The target is a DUF4325 domain-containing protein from Rhodospirillales, and the sequence shown may be a single domain of it. The binder is an antibody Fv, with its heavy and light chains marked H: and L:. Residues are numbered sequentially along each chain.

The site combined a helical face with a strand and the loop that follows it. The helices offered greasy residues (I71, V89, I92) among charged and polar ones (R72, S85, D86, N93, K96). The strand L75-T78 led into a loop, D79-D82, that ended in an acidic residue.

Both structures and outcomes were computed: a prediction model's score for the interface, not a laboratory assay, settled each label. Whether any of these designs binds is unknown.

Target sequence: MATIKIKIYDVVGGGEFVDTSDGHKVHDLVAKAIESGDVADLSFQGGTQIITAFTNAAIGQLYNEFSEDEIRRHLRLTDLPDGFSDTLVKSINRAKRYFANKDDADSIEENE

Starting binder, the first template: VH: QVQLQQSGPELVKPGASVKISCKASGYLGPSDSISWVKQRPGEGPEWIGRIIISIDIQSSTGKFKDKATLTADKSSNTAYIHLSSLTSEDSAVYFCARKGDHGAFAYWGQGTTLTVSS VL: DIQMTQSPASLSASVGEAVTITCRLSENVGNNFAWYQQKQGKSPQLLVYRASSLEEGVPSRFSGSGSGTQFSLKINSLQPEDFGTYYCQHYYGYSRTFGGGTKLEIK

In the starting model, CDR-H2 lay across the helices and the strand. H:R50 paired with D82 and H-bonded to the backbone of L80, while H:Q58 paired backbone to backbone with L77. CDR-H1 met the helix at D86, and CDR-L3 covered the loop.

The first variant carried L:Y94D in CDR-L3. The tyrosine had packed on Q45, D79, L80 and P81. The mutation was expected to leave affinity about unchanged, so the template stayed as it was. D94 kept contact only with D79 and L80. It was a smaller side chain and brought a negative charge close to D79, yet the prediction showed no net cost; its remaining polarity may have helped it fit the loop.

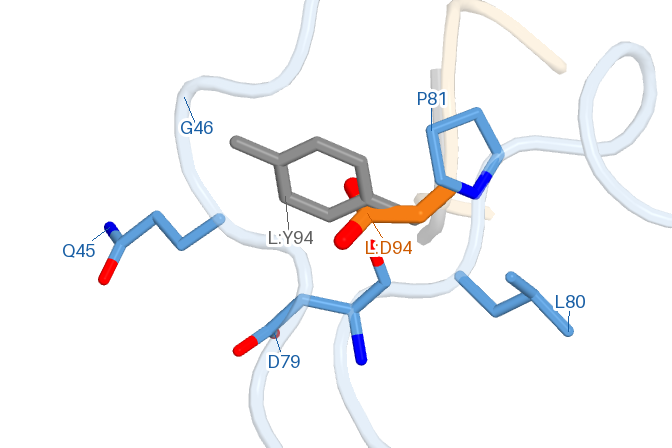
L:Y94D beside Q45, G46, D79, L80 and P81, with the old side chain in gray, the new one in orange and target residues in blue. The close-ups each come from a single predicted structure, whose polar contacts are dashed; the discussion ignores those that don't recur across predictions.

The next mutation was H:S31V in CDR-H1. S31 had packed on D86 and H-bonded to it. Affinity was predicted to stay about the same, and the template was kept. V31 could not make that H-bond but touched both D86 and V89, and the backbone of H:S60 gained a pairing with D79. A small greasy contact probably offset the lost polar one.

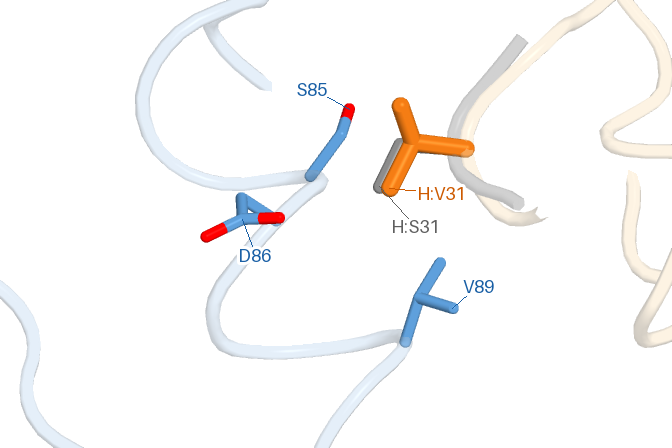
H:S31V in CDR-H1, near S85, D86 and V89.

H:D56W was then tried in CDR-H2, where D56 had packed on R72 and formed a salt bridge with it. This variant was expected to reduce affinity and was not carried forward. The model could not place W56 with confidence. Tryptophan is large and uncharged, so the likely problem was the loss of the negative charge that had answered R72.

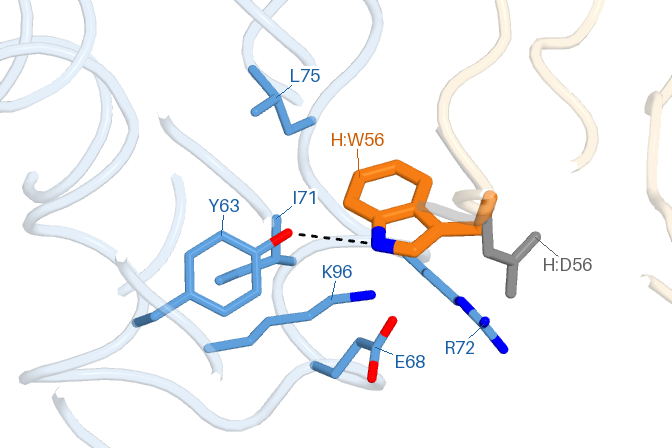
H:D56W in CDR-H2, with Y63, E68, I71, R72, L75 and K96.

H:S31L returned to CDR-H1 and the serine that had H-bonded to D86. A reduction in affinity was predicted, and the template did not change. L31 reached D86 and V89, just as valine had, and the same extra backbone pairing from H:S60 to D79 appeared. The contacts therefore don't separate the two variants; leucine's extra bulk is the plausible difference.

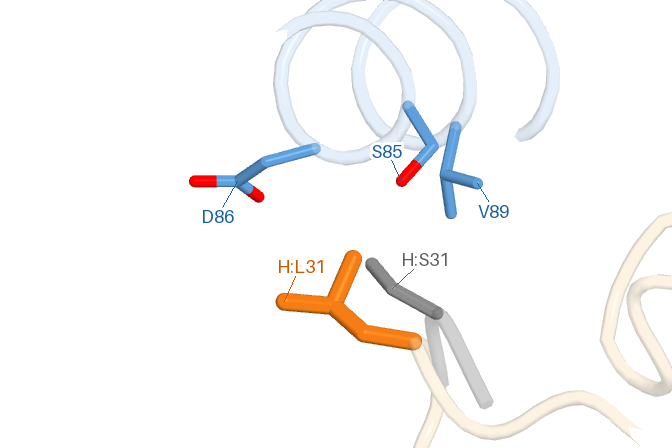
H:S31L in CDR-H1, near S85, D86 and V89.

L:R96T changed the end of CDR-L3, where R96 had formed a salt bridge with D82. Predicted affinity was essentially unaltered, and the template stayed in place. T96 had no lasting contact with the target. Losing an opposite-charge pair would normally cost something, but H:R50 also paired with D82 in the template, which may have made the light-chain arginine dispensable.

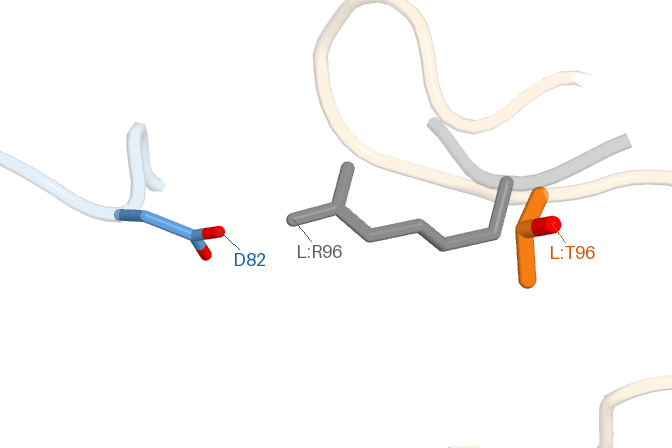
L:R96T in CDR-L3, with D82 of the target.

In CDR-H2, H:I57L exchanged one greasy side chain for another of the same size. I57 had packed on L77. The variant was expected to enhance affinity and became the template. L57 still packed on L77, while L:Y94 lost its contact with L80. The listed contacts don't explain the gain; a slightly better fit of leucine's different branching is only a possibility.

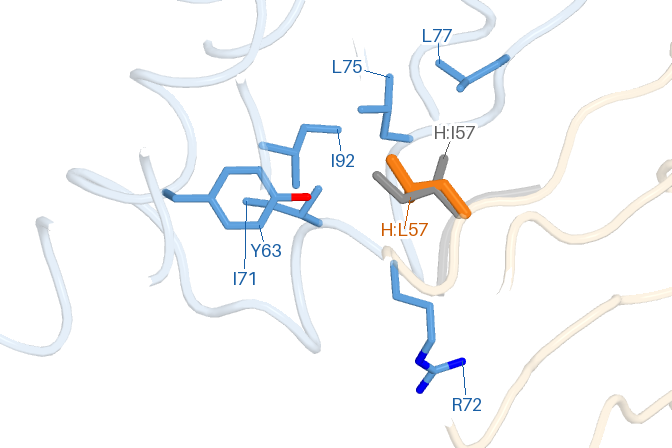
H:I57L in CDR-H2, surrounded by Y63, I71, R72, L75, L77 and I92.

H:S59G followed on this new template. S59 sat near the end of CDR-H2 and made only light contact with L77 and L80. Affinity was predicted to be enhanced again, and G59 was carried forward. The glycine itself touched R76, L77 and T78 just as lightly. The larger changes were nearby: the H:R50 side chain moved its H-bond from the backbone of L80 to that of L77, and the backbone of H:I55 gained an H-bond to K96. Glycine's small size and flexibility may have let the loop settle closer.

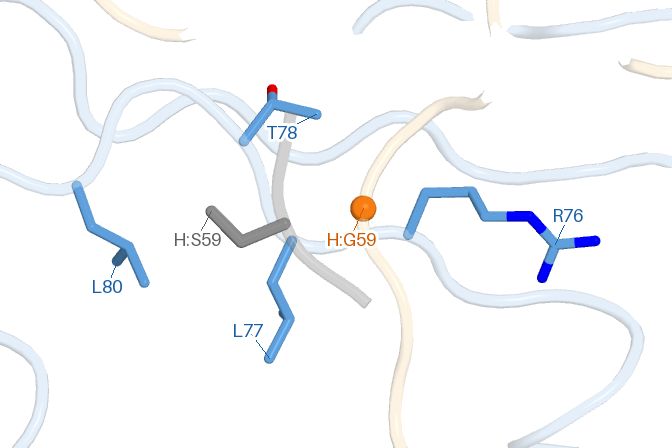
H:S59G in CDR-H2, near R76, L77, T78 and L80.

L:Y94F removed only the hydroxyl from the CDR-L3 tyrosine, which in this template packed on T78 and D79. The variant was expected to reduce affinity, so Y94 was retained. F94 packed on D79, L80 and P81, so the ring was not short of contacts. The likelier loss was polarity beside a partly polar loop, which would also fit the earlier tolerance of aspartate here.

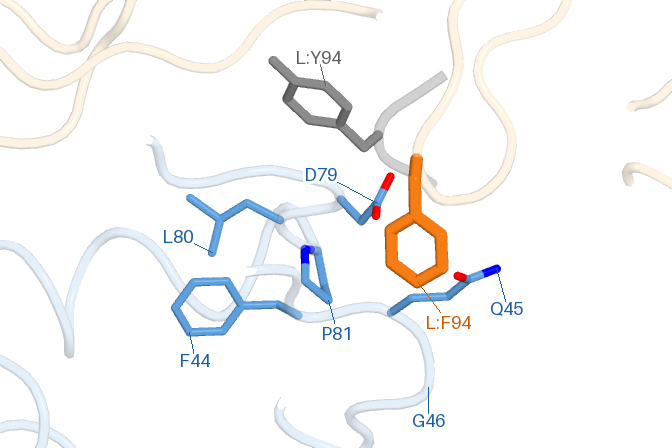
L:Y94F with F44, Q45, G46, D79, L80 and P81, the old binder laid onto the new pose.

H:S31L was tested again, now with L57 and G59 in place. S31 packed on S85, D86 and V89 in this template and H-bonded to D86. The predicted reduction in affinity was large, and the serine was kept. This time L31 had no reliably modelled position. Its bulk and lack of polarity probably suited this closer, more polar contact poorly.

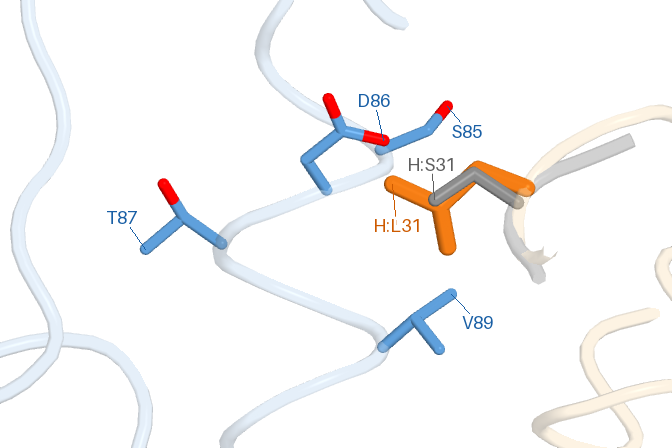
H:S31L near S85, D86, T87 and V89, the variant laid onto the earlier design's pose.

H:S31Y put a large aromatic side chain at the same place, against the same three helix residues. It too was expected to reduce affinity strongly, and the template was left alone. Y31 still packed on S85, D86 and V89, but the H-bond to D86 was gone. Since tyrosine has a hydroxyl of its own, size is the more likely obstacle, in line with leucine and with the milder result for valine.

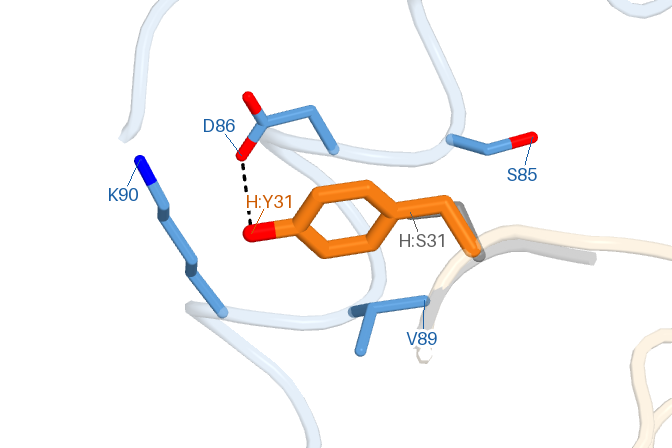
H:S31Y in CDR-H1, with S85, D86, V89 and K90.

H:S54K was made at the tip of CDR-H2, where S54 only brushed V89 and N93. Predicted affinity fell sharply, and the mutation was dropped. K54 kept just a slight contact with N93. A long, positively charged side chain had replaced a small neutral one without finding a partner, so its size, its charge or both may have been unwelcome.

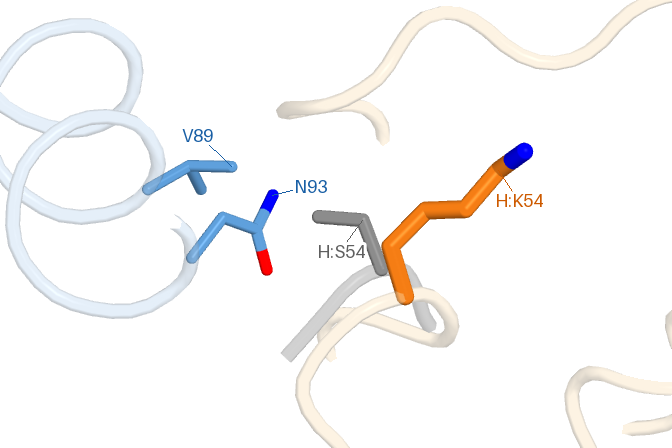
H:S54K in CDR-H2, near V89 and N93.

H:G59P replaced the glycine that lay lightly against R76, L77 and T78. A large reduction in affinity was predicted, and G59 stayed. P59 touched R76 and L77, and H:R50 regained its salt bridge with D82 and its H-bond to the backbone of L80. In exchange, H:R50 lost its H-bond to the backbone of L77, and H:Q58 lost its backbone pairing with the same residue. Proline's rigid ring probably disturbed the loop's path along the strand.

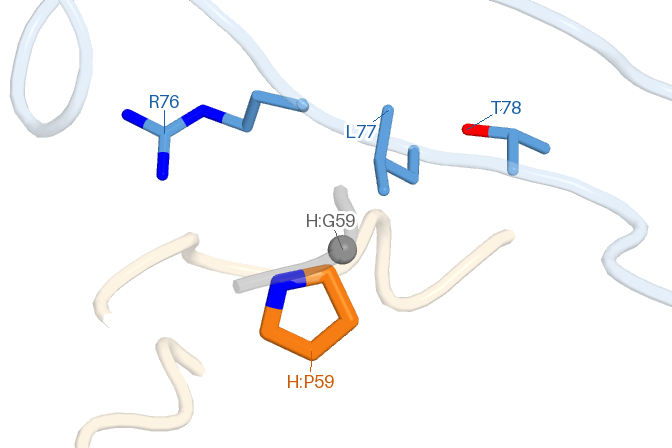
H:G59P in CDR-H2, near R76, L77 and T78.

H:L57P came next, at the leucine that now packed on both I71 and L77. The variant was expected to reduce affinity greatly and was set aside. P57 could not be placed with confidence. Proline is smaller than leucine and restricts the backbone, so both the greasy contact and the loop's shape may have suffered.

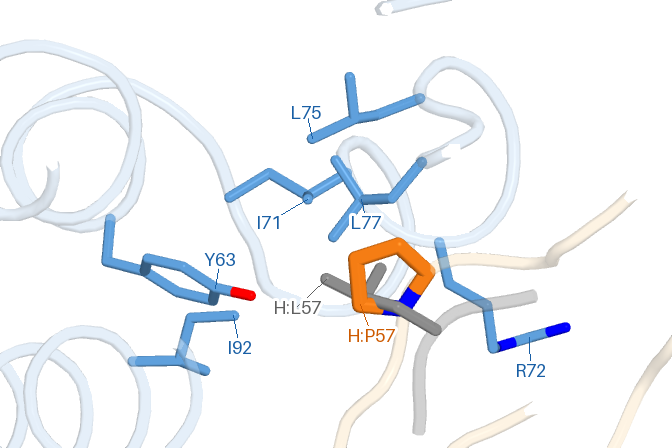
H:L57P in CDR-H2, with Y63, I71, R72, L75, L77 and I92.

L:R96Y revisited the end of CDR-L3. In this template R96 no longer held a steady contact with the target. The variant was expected to enhance affinity and became the new template. Y96 made no steady contact either, but neighboring L:Y94 gained packing on L80 and P81. An indirect effect, with the aromatic residue helping to support the loop, is plausible, though the contacts don't prove it.

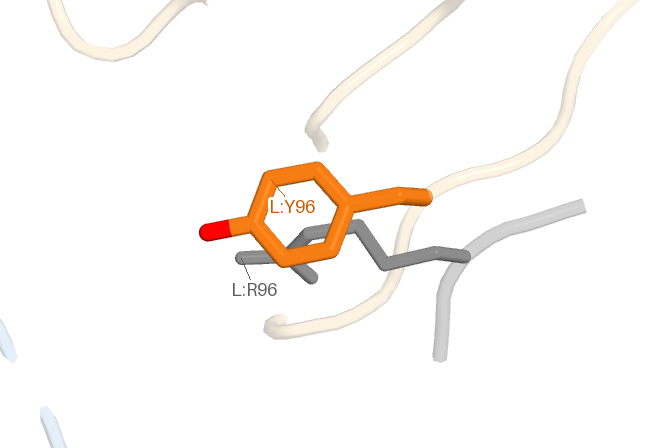
L:R96Y in CDR-L3, where no target residue lies close enough to be drawn.

With Y96 in place, H:D56F was tried at the aspartate that packed on R72 and formed a salt bridge with it. Affinity was predicted to drop by a large margin, and D56 was kept. As with tryptophan, the new aromatic side chain had no dependable position. Both results fit a need for negative charge opposite R72.

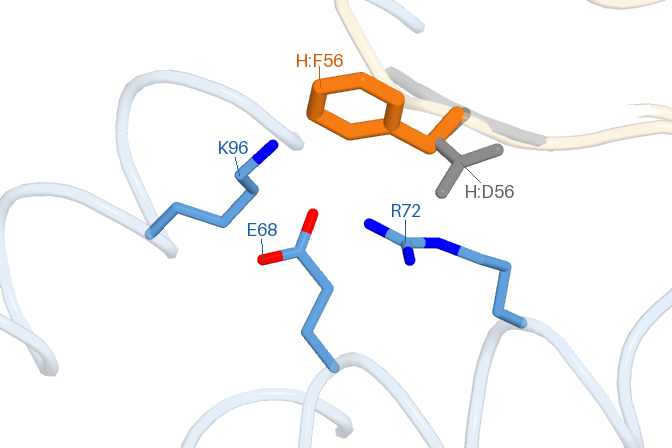
H:D56F in CDR-H2, with E68, R72 and K96.

H:L57I restored the original isoleucine within the current template, where L57 packed on I71 and L77. Predicted affinity was about level, and the leucine was retained. I57 packed on L75 and L77 instead. Either branched greasy side chain seemed able to fill this spot, so leucine's earlier advantage may have depended on the surrounding design.

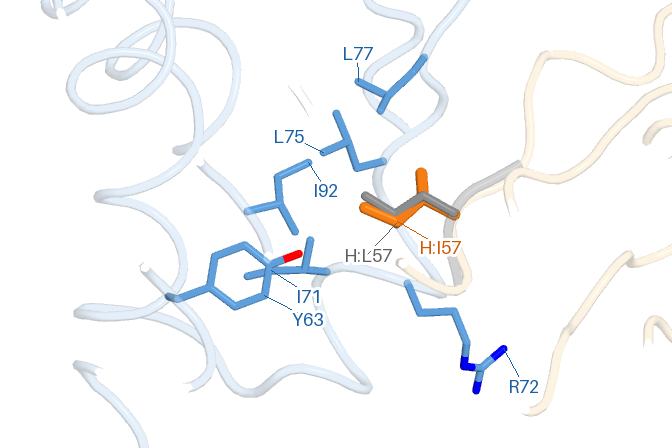
H:L57I in CDR-H2, with Y63, I71, R72, L75, L77 and I92.

H:G59P was repeated on the template containing Y96, with the glycine still in light contact with R76, L77 and T78. Once more a severe loss of affinity was expected, and G59 remained. P59 touched only L77. H:R50 again gave up the L77 backbone for L80 and D82, H:D56 lost its packing on R72, and L:Y94 lost L80. Proline's stiffness remains the simplest explanation.

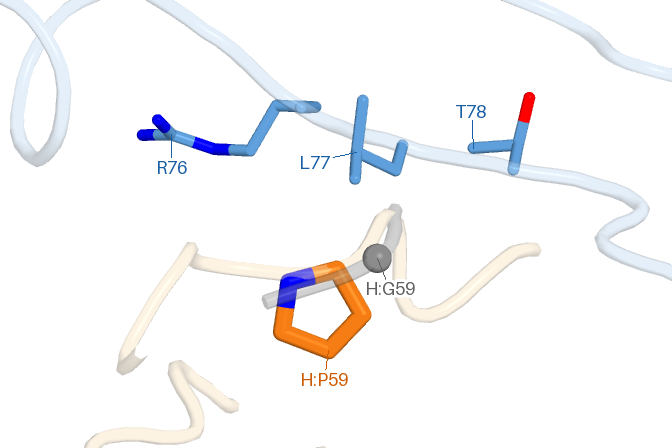
H:G59P in the template with L:Y96, near R76, L77 and T78.

H:I55M changed the CDR-H2 residue that packed on V89 and I92 while its backbone H-bonded to K96. The variant was expected to reduce affinity strongly, and the template stood. M55 had no trustworthy placement. Methionine is also greasy, so hydrophobicity alone was evidently not enough; its longer, more flexible side chain may have fitted the helix less well.

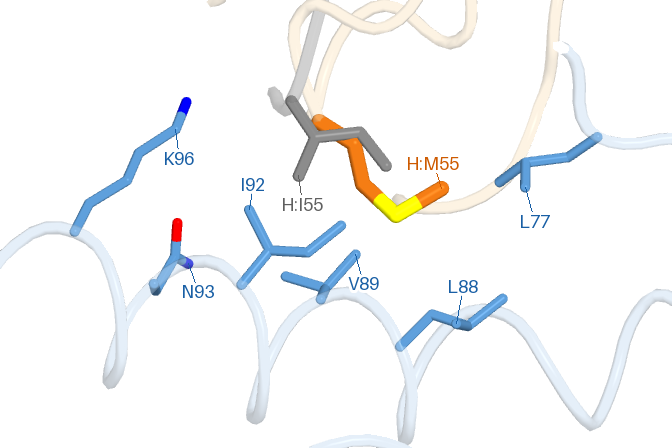
H:I55M in CDR-H2, with L77, L88, V89, I92, N93 and K96.

The overall best design was therefore the template carrying H:I57L/H:S59G/L:R96Y. Its affinity was predicted to be far better than that of the starting binder, and its modelled interface was confident.

Final binder: VH: QVQLQQSGPELVKPGASVKISCKASGYLGPSDSISWVKQRPGEGPEWIGRIIISIDLQGSTGKFKDKATLTADKSSNTAYIHLSSLTSEDSAVYFCARKGDHGAFAYWGQGTTLTVSS VL: DIQMTQSPASLSASVGEAVTITCRLSENVGNNFAWYQQKQGKSPQLLVYRASSLEEGVPSRFSGSGSGTQFSLKINSLQPEDFGTYYCQHYYGYSYTFGGGTKLEIK

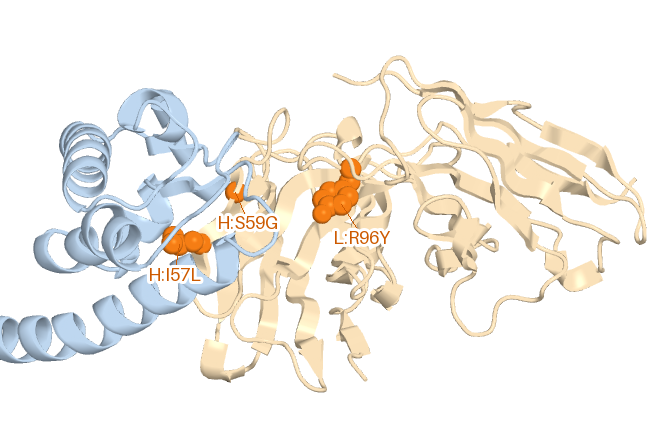
The whole final complex, with the target in pale blue, the binder in pale orange and the changed side chains as orange spheres.

For this target, the predictions favor a binder whose CDR-H2 carries most of the interface. H:56 should be acidic to pair with R72; large aromatics were predicted to do worse there. H:55 favors isoleucine against V89 and I92, and even methionine was a poor substitute. H:57 wants a branched greasy side chain against L77: leucine or isoleucine, with leucine's edge uncertain, but not proline. H:59 favors glycine, with serine second and proline strongly disfavored. H:54 is best left small and uncharged, judging from lysine alone.

In CDR-H1, H:31 favors a small residue beside D86. Serine supplies an H-bond and valine was tolerated in the starting design, but leucine and tyrosine were not favored. In CDR-L3, L:94 favors tyrosine over phenylalanine on the loop D79-P81; aspartate was neutral, though only in the starting design. L:96 favors tyrosine, probably for indirect reasons, since it doesn't touch the target. H:R50 and H:Q58 held the backbone of L77 in the final model, but neither was mutated, so their importance is inferred from contacts alone.